# Designing a minibinder against 7,8-dihydroneopterin aldolase

The target is 7,8-dihydroneopterin aldolase from Gammaproteobacteria, an enzyme of folate biosynthesis.

Target sequence: MTQDIVFIEALKVDTVIGVYEWEKTIQQTLQFDVEMRTDTRQAAQIDDLSKTVDYAEVADDIVSLAKENQVELIETVAEMVAKKVLADYPVESIKIKLRKLGAVASTKSVGVIIERNKHSYE

Starting binder, 87 residues: GEQESESEKLFKEILKYFKKILKSDDEDERKTYLENLIAALERFSETSDDEEWKEQVKILAEIILYYLEAFPGLEEQHRRTAEIAKR

Backbone model:
Amino acid sequence: MTQDIVFIEALKVDTVIGVYEWEKTIQQTLQFDVEMRTDTRQAAQIDDLSKTVDYAEVADDIVSLAKENQVELIETVAEMVAKKVLADYPVESIKIKLRKLGAVASTKSVGVIIERNKHSYE
Amino acid sequence: GEQESESEKLFKEILKYFKKILKSDDEDERKTYLENLIAALERFSETSDDEEWKEQVKILAEIILYYLEAFPGLEEQHRRTAEIAKR
């Protein structure tokens, strides 16, 4: 198991999320922090993007998943992202921290941290 | 038909002005909408005893405060909104 991580930090996506009907009439910002465990040595040896995780493509997939799916729970969004990345990229494991910005009713941030690997969806 | 409560009416008014702020390209217009929003929020704070609507107003107010930070020239209104939302 590799120690290398490719990461995306503070990716913001404006989308519809939440359980209340009025939330469906506004957009809210979700913030993703993603760590993808993958071996980067081959890509570095030959300077070849096709030998590592293309974080720009991953970011585009995250944006698409968050915007195209009308789900109520951030847990569901995080699970969909993990499943997609593990299926489509050479990622051994993924850690996702997902926050719903602006929806803190007190001083507490609302979010979920999940960690998944290739065996999570067998 | 079904009658809309005062709490629901005020909630919808707050939401309406928030949406107008987000769509406006004019700083003075946004400030006017925000003053109307604050007035509705203040009336809600003074008059509503409906716990379901109070919880939703708290959520909406936090959303409003977050997105207002993107707009210059509204710092005073932001502070007033935050003060009322704590009630």
């Amino acid at each position: 198991m590799t120690q290398d991580i490719v990461f995306i930090e503070a990716l913001k996506v404006d989308t519809v999320i939440g359980v209340y009907e009025w939330e469906k009439t506004i957009q809210q910002t979700l913030q993703f922090d993603v760590e993808m465990r993958t071996d980067t040595r081959q890509a570095a040896q030959i300077d070849d993007l096709s030998k590592t995780v293309d974080y720009a493509e991953v970011a585009d997939d995250i944006v698409s998943l968050a915007k195209e799916n009308q789900v109520e729970l951030i847990e569901t969004v995080a699970e969909m992202v993990a499943k997609k990345v593990l299926a489509d990229y050479p990622v051994e494991s993924i850690k996702i921290k997902l926050r719903k910005l602006g929806a803190v009713a007190s001083t507490k941030s609302v979010g979920v941290i999940i960690e998944r690997n290739k065996h999570s969806y067998e | 038909g079904e009658q809309e409560s005062e709490s629901e009416k005020l909630f919808k008014e707050i939401l309406k002005y928030f949406k107008k702020i987000l769509k406006s390209d004019d700083e003075d217009e946004r400030k006017t909408y925000l003053e109307n929003l604050i007035a509705a929020l203040e009336r809600f704070s003074e008059t509503s005893d409906d716990e379901e609507w109070k919880e939703q107003v708290k959520i909406l107010a936090e959303i409003i405060l977050y997105y207002l930070e993107a707009f210059p020239g509204l710092e005073e209104q932001h502070r007033r909104t935050a003060e009322i939302a704590k009630r």

The site on the target has two parts. One runs from Y20 through the helical W22 and T25, past I26 and Q27, into a strand at Q28 and T29. The other is a loop from L101 to A105. The binder meets them with its helices 1 and 3.

Every structure and outcome here is computed, so each verdict reflects a modelled interface and no laboratory measurement. Each round edits the current lead, the best design so far, and is compared with it.

## Helix 3 against the loop and strand

Round 1 makes the edit Y66E in binder helix 3, where the tyrosine rests on the target's L101 and G102. Predicted binding is reduced. The glutamate only grazes G102, and although binder E62 now reaches that glycine, binder Y67 loses its hydrogen bonds to the target's T29. A broad ring probably covers this nonpolar patch better than a charged side chain can.

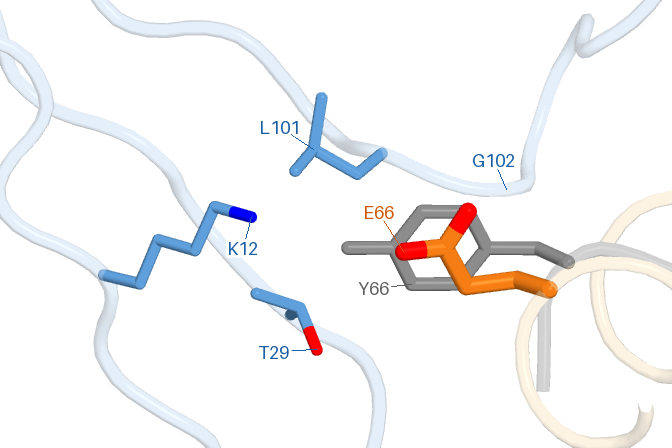
Y66E near the target's T29, L101 and G102, with the old side chain gray, the new one orange and target residues blue. These views use one predicted model apiece and draw its polar contacts as dashes; a bond that most other predictions lack is treated as absent in the text.

Round 2 tries I63T. This helix 3 isoleucine lies against the target's W22, I26 and Q28, and its backbone hydrogen-bonds to that of G102. The variant is predicted to bind more weakly. Threonine keeps only faint contact with these residues, and the backbone bond is gone. Smaller and more polar, it likely underfills the spot where the two parts of the site meet.

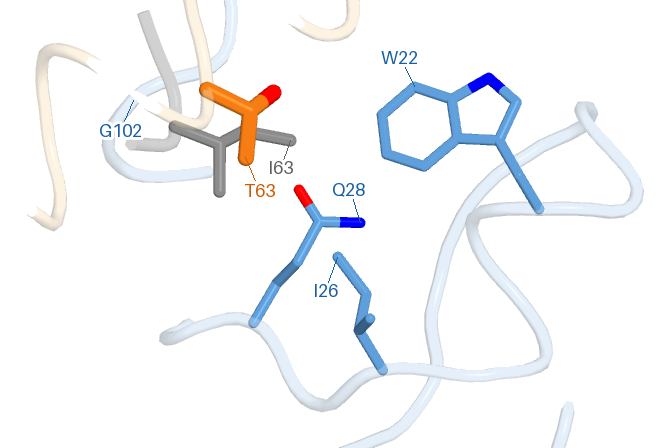
I63T among the target's W22, I26, Q28 and G102.

Round 3 combines F11M and Y67F. In helix 1, F11 leans on the target's W22, while Y67 in helix 3 hydrogen-bonds to T29, including its backbone. Predicted binding is sharply reduced, and the binder cannot be placed reliably. The pair removes both an aromatic partner for W22 and a hydroxyl, so this round cannot say which loss matters.

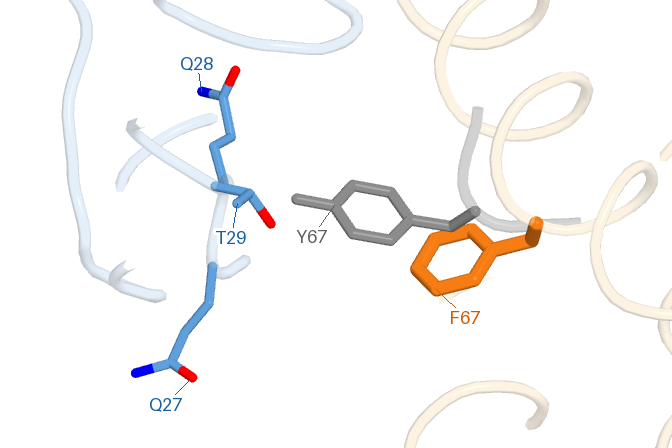
Y67F laid onto the earlier design's pose, beside the target's Q27, Q28 and T29.

## The stretch from Y20 to T29

Round 4 brings L22Q in helix 1 and E55M in helix 3. The binder's L22 has no consistent target contact, and E55 just brushes the target's Y20. Predicted binding is improved, and both edits enter the current lead. Binder Q22 lies against the target's Q27 and hydrogen-bonds to its backbone, while M55 still only brushes Y20. Binder F18 also settles onto the target's I26, though binder K19 and Y67 give up their hydrogen bonds to T25 and T29. The glutamine's amide is a plausible source of the gain, but the edits arrive together.

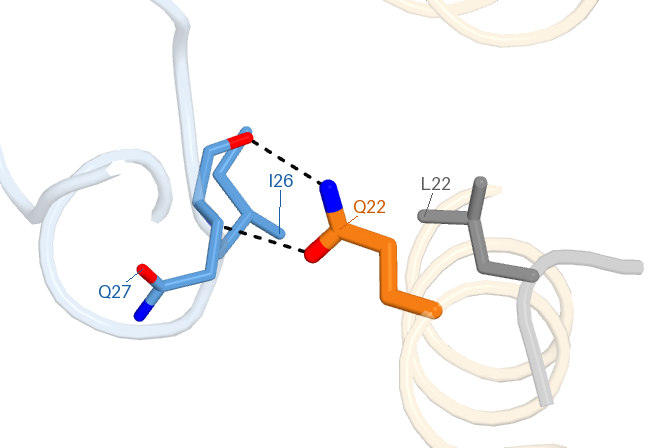
L22Q next to the target's I26 and Q27.

Round 5 pairs F11K with Y66P. Binder F11 touches the target's W22, and binder Y66 now covers T29 as well as L101 and G102. This design is predicted to bind far more weakly, with no trustworthy pose. Lysine brings a charge to a nonpolar contact, and proline removes an aromatic ring and tends to distort a helix. Either could be responsible.

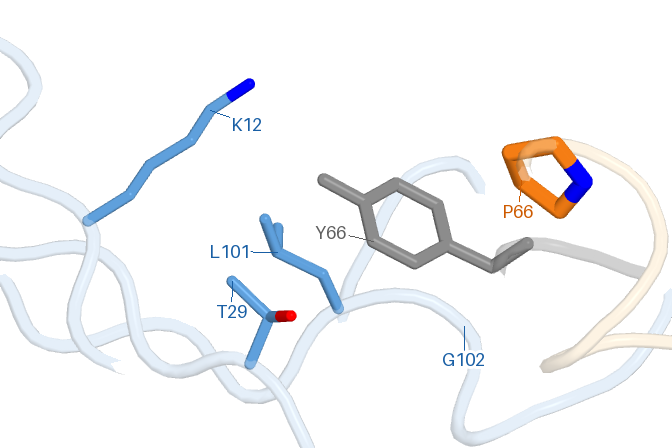
Y66P overlaid on the earlier design's pose, near the target's T29, L101 and G102.

Round 6 introduces K19I and Q56H. K19 in helix 1 lies along the target's T25 and I26; Q56 in helix 3 touches Y20 and hydrogen-bonds to W22. The result is predicted to bind more tightly and becomes the current lead. I19 keeps the contact with T25 but not I26. H56 preserves the glutamine's interactions and also presses against W22. A ring that can hydrogen-bond may suit these aromatic neighbours, although the isoleucine could contribute too.

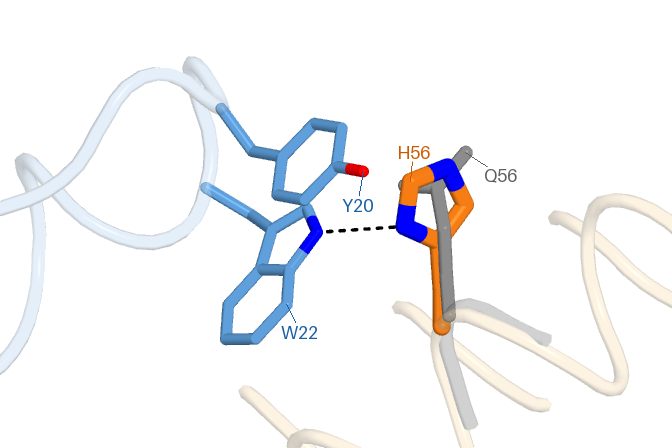
Q56H beside the target's Y20 and W22.

## The loop from G102 to A105

Round 7 changes one helix 3 residue, E62S, where the glutamate sits against the target's A105. Predicted binding is improved, so the serine is carried into the current lead. It keeps that contact and adds hydrogen bonds to the backbone of the target's G102 and A105. Small residues leave this loop's backbone accessible, and a short side chain with a hydroxyl probably fits it better than a long, charged one.

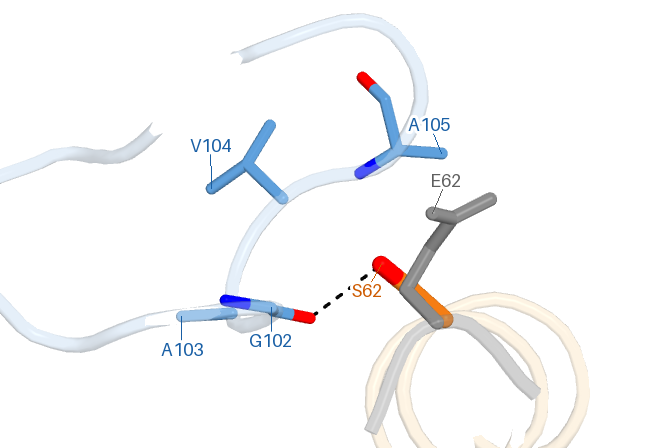
E62S against the target's loop of G102, A103, V104 and A105.

## Around the target's W22 and I26

Round 8 tests F11M with M55P. Binder F11 contacts the target's W22, and binder M55 by now rests on Y20. Predicted binding is greatly reduced. M11 still reaches W22, but P55 leaves Y20, and binder I63 loses the target's I26. Proline may disturb helix 3, or methionine may be a poor substitute for the ring; the two cannot be separated here.

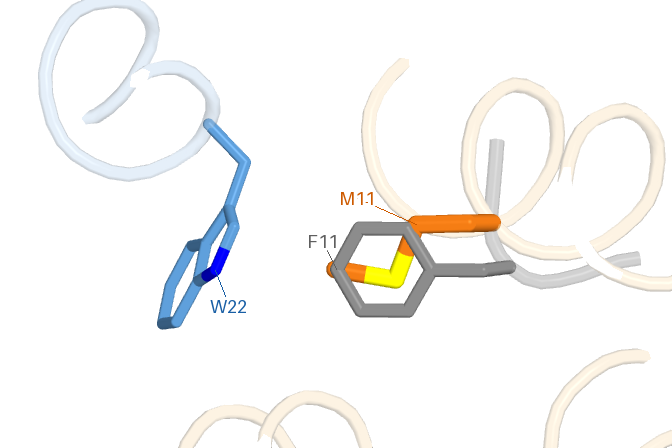
F11M next to the target's W22.

Round 9 makes two edits in helix 1, F18T and Q22K. F18 lies on the target's I26, and binder Q22 touches Q27 and bonds to its backbone. The variant is predicted to bind much more weakly. Both replacements hardly reach their partners, and the hydrogen bond disappears. Binder I19 and Y66 also lose the target's T25 and T29, respectively. Threonine is probably too short here, and lysine is no copy of an amide, though neither is tested alone.

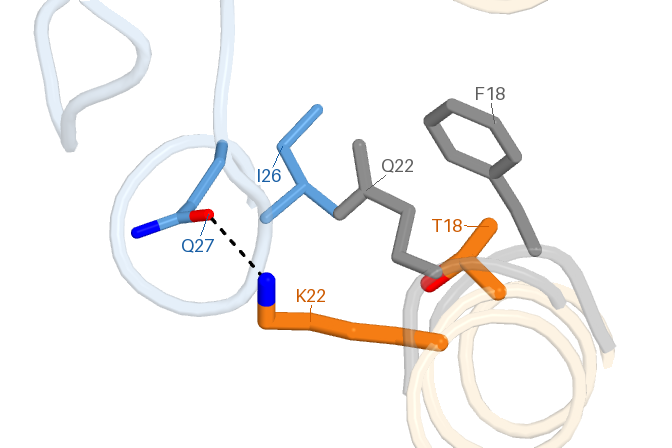
Q22K and F18T near the target's I26 and Q27.

Round 10 stays on helix 1 with L15F and I19H, whose original side chains touch the target's W22 and T25, respectively. Predicted binding is strongly reduced. Locally, the contacts look richer: F15 reaches both W22 and I26, and H19 hydrogen-bonds to T25, including its backbone. However, binder I63 loses the target's I26, and binder Y66 loses G102. The bulkier residues may push helix 3 out of position, a reminder to look beyond the edited side chains.

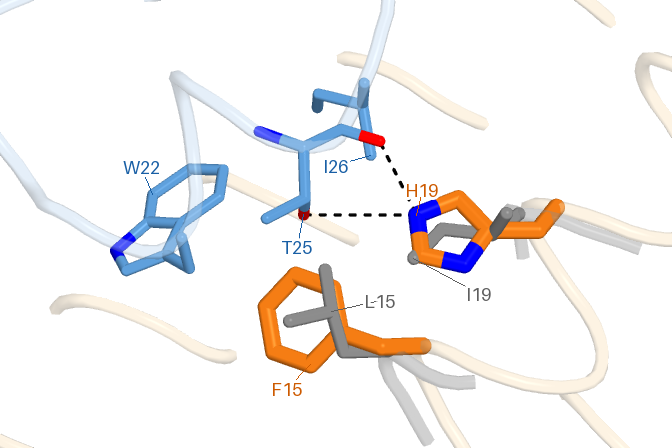
L15F and I19H with the target's W22, T25 and I26.

Round 11 joins F11M to L60I in helix 3. Both original residues flank the target's W22. The pair is predicted to bind far more weakly. I60 still touches the tryptophan, but M11 no longer does so reliably, and binder I63 and Y66 lose the target's I26 and T29. Both replacements are hydrophobic, which suggests that shape also matters around W22, without showing which edit costs more.

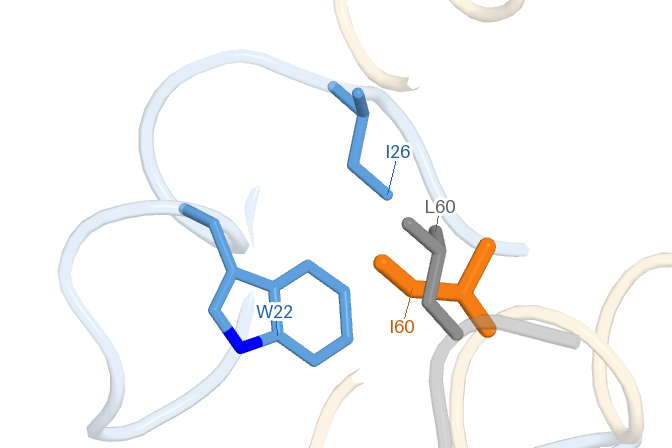
L60I near the target's W22 and I26.

## The interface's edges and helix 1

Round 12 is K58R, at a helix 3 position with no stable target contact. Predicted binding is essentially unchanged, and the current lead keeps its lysine. The arginine finds no partner either, as seems reasonable for a swap that preserves charge away from the interface.

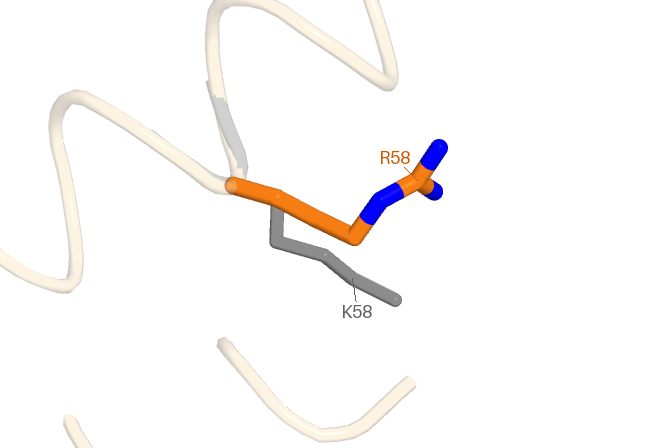
K58R, with no target residue close enough to draw.

Round 13 combines L15W and Q22L in helix 1. L15 sits against the target's W22, and binder Q22 holds the backbone of Q27. Predicted binding is severely reduced, and no dependable complex emerges. Tryptophan may be too bulky for position 15, and leucine's side chain cannot hydrogen-bond, so there are two possible causes.

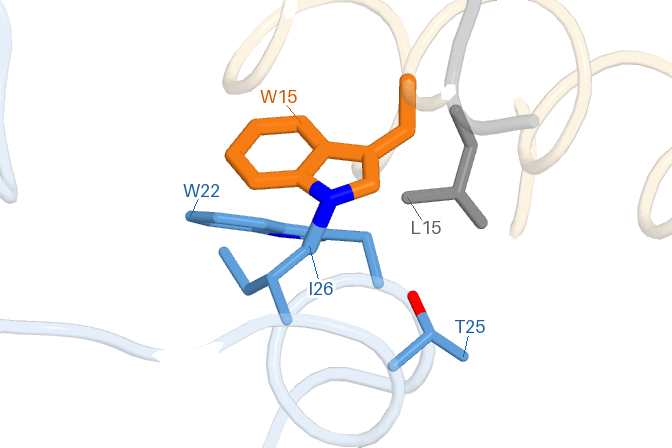
L15W placed on the earlier design's pose, by the target's W22, T25 and I26.

Round 14 reverses a charge with K12E in binder helix 1, where the lysine makes no lasting contact with the target. Predicted binding stays about the same, and the edit is not kept. The glutamate also stays clear of the target, which likely explains why the charge matters little.

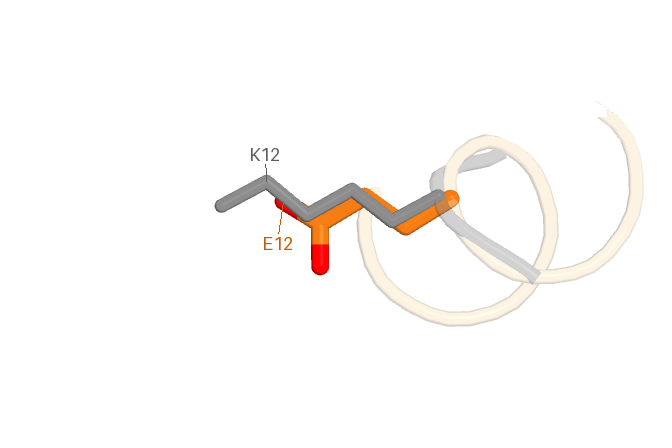
K12E on the binder, with no target residue near enough to show.

Round 15 applies Q22L alone, replacing the binder glutamine that lies on the target's Q27 and bonds to its backbone. The design is predicted to bind much more weakly. Leucine makes no consistent contact, and the interface shifts: binder I19 moves from the target's T25 to I26, binder I63 loses Q28, and binder Y66 loses T29. Binder Y67 regains its hydrogen bonds to T29, without making up the difference.

This single edit isolates the value of binder Q22, which probably anchors helix 1 through its amide. That reading fits round 4, and it means Q22L could account for much of the loss in round 13.

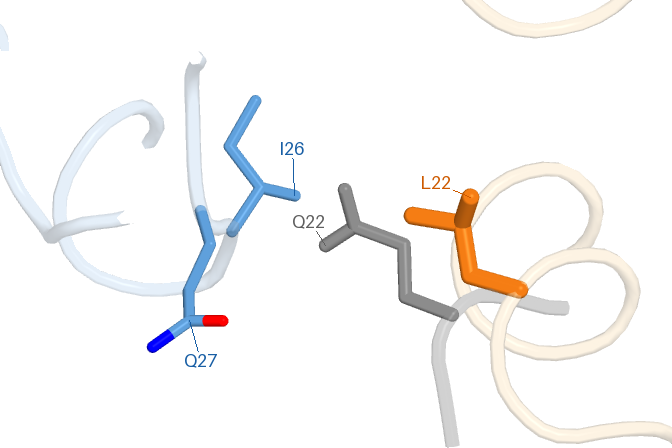
Q22L beside the target's I26 and Q27.

## Along helix 3

Round 16 tries H56Q and S62N. Binder H56 touches the target's Y20 and hydrogen-bonds to W22; binder S62 rests on A105 and bonds to the backbone of G102 and A105. Predicted binding is reduced. Q56 retains the histidine's interactions, while N62 bonds to the backbone of G102 and V104 and still touches A105. Binder M55 slips off Y20. With so much preserved, the contacts do not clearly explain the loss or assign it to either edit.

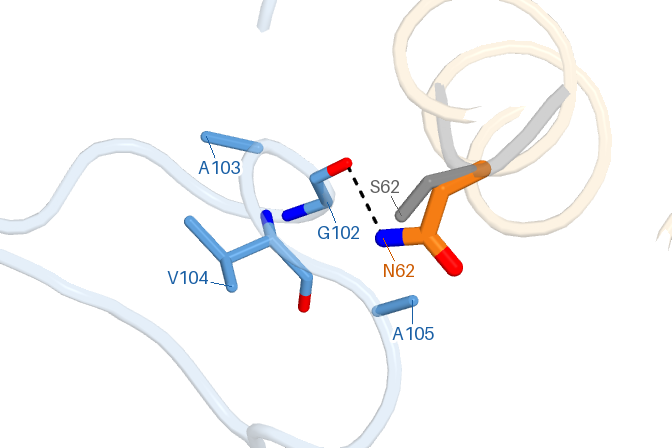
S62N against the target's G102, A103, V104 and A105.

Round 17 makes the edit Y67T. In the current lead, this binder tyrosine has no regular contact with the target. Predicted binding is about unchanged, and the tyrosine stays. Threonine makes no contact either, so Y67's early hydrogen bonds to the target's T29 appear dispensable in this design.

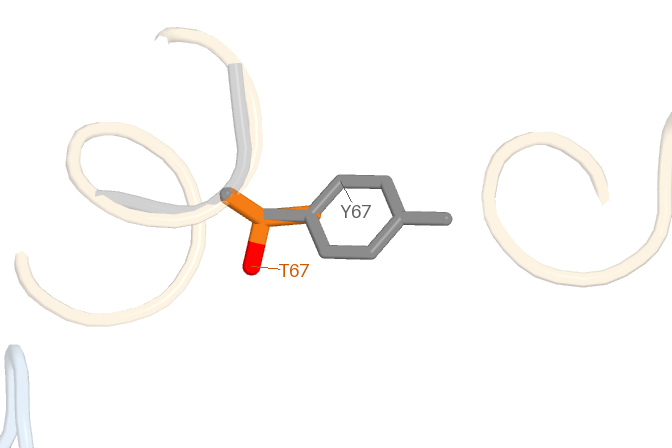
Y67T, with no target residue within drawing range.

Round 18 pairs L60D with Y66L. Binder L60 lies against the target's W22, and binder Y66 spans T29, L101 and G102. Predicted binding is drastically reduced, and the pose is too uncertain to read. Aspartate would put a charge beside the tryptophan, and leucine would cover less of the loop than tyrosine. Either or both may be at fault.

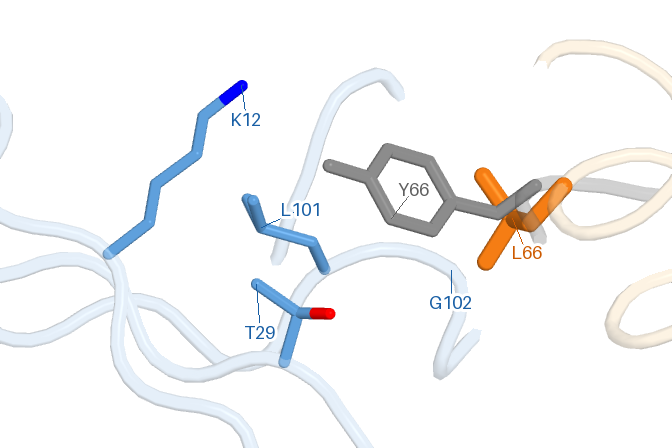
Y66L superimposed on the earlier design's pose, near the target's T29, L101 and G102.

## The whole interface

The best design overall comes from round 7 and carries K19I, L22Q, E55M, Q56H and E62S. It is predicted to bind far more tightly than the start, with a confidently modelled interface.

Final binder: GEQESESEKLFKEILKYFIKIQKSDDEDERKTYLENLIAALERFSETSDDEEWKMHVKILASIILYYLEAFPGLEEQHRRTAEIAKR

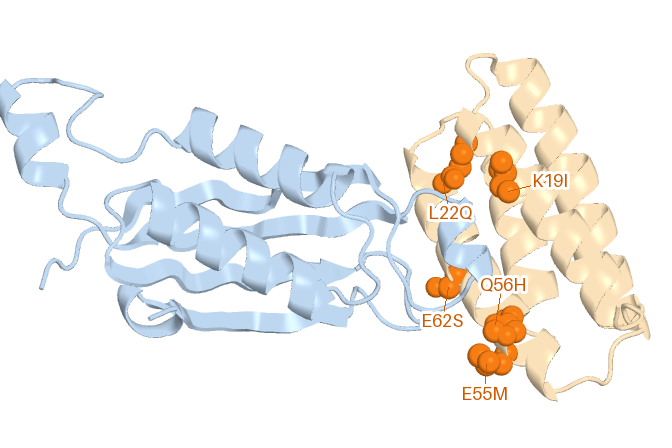
The final complex, with the target pale blue, the binder pale orange and side chains that differ from the start as orange spheres.

The predictions favor a closely fitted nonpolar surround for the target's W22, supplied by binder F11, L15, I59, L60 and I63. Isoleucine at 63, which also reaches the target's I26, Q28 and G102, has direct support from a single edit. Every variant altering F11, L15 or L60 fares much worse, but always with a second edit, and I59 is untested. Binder Y66 offers the target's T29, L101 and G102 an aromatic ring that glutamate does not replace.

The predictions also favor neutral polar side chains that reach the target's backbone: glutamine at binder position 22 for Q27, and serine at 62 for G102 and A105. Binder F18 on I26, I19 on T25, M55 on Y20 and H56 between Y20 and W22 complete the interface, though their individual contributions are unresolved. Binder positions 12, 58 and 67 tolerate the single swaps tried.

The modelled results argue against shrinking I63, putting leucine at binder position 22 or placing charge on the nonpolar contacts. More tentatively, they discourage proline in helix 3 and extra bulk at position 15, where added local contacts may cost the fit of the rest of the binder.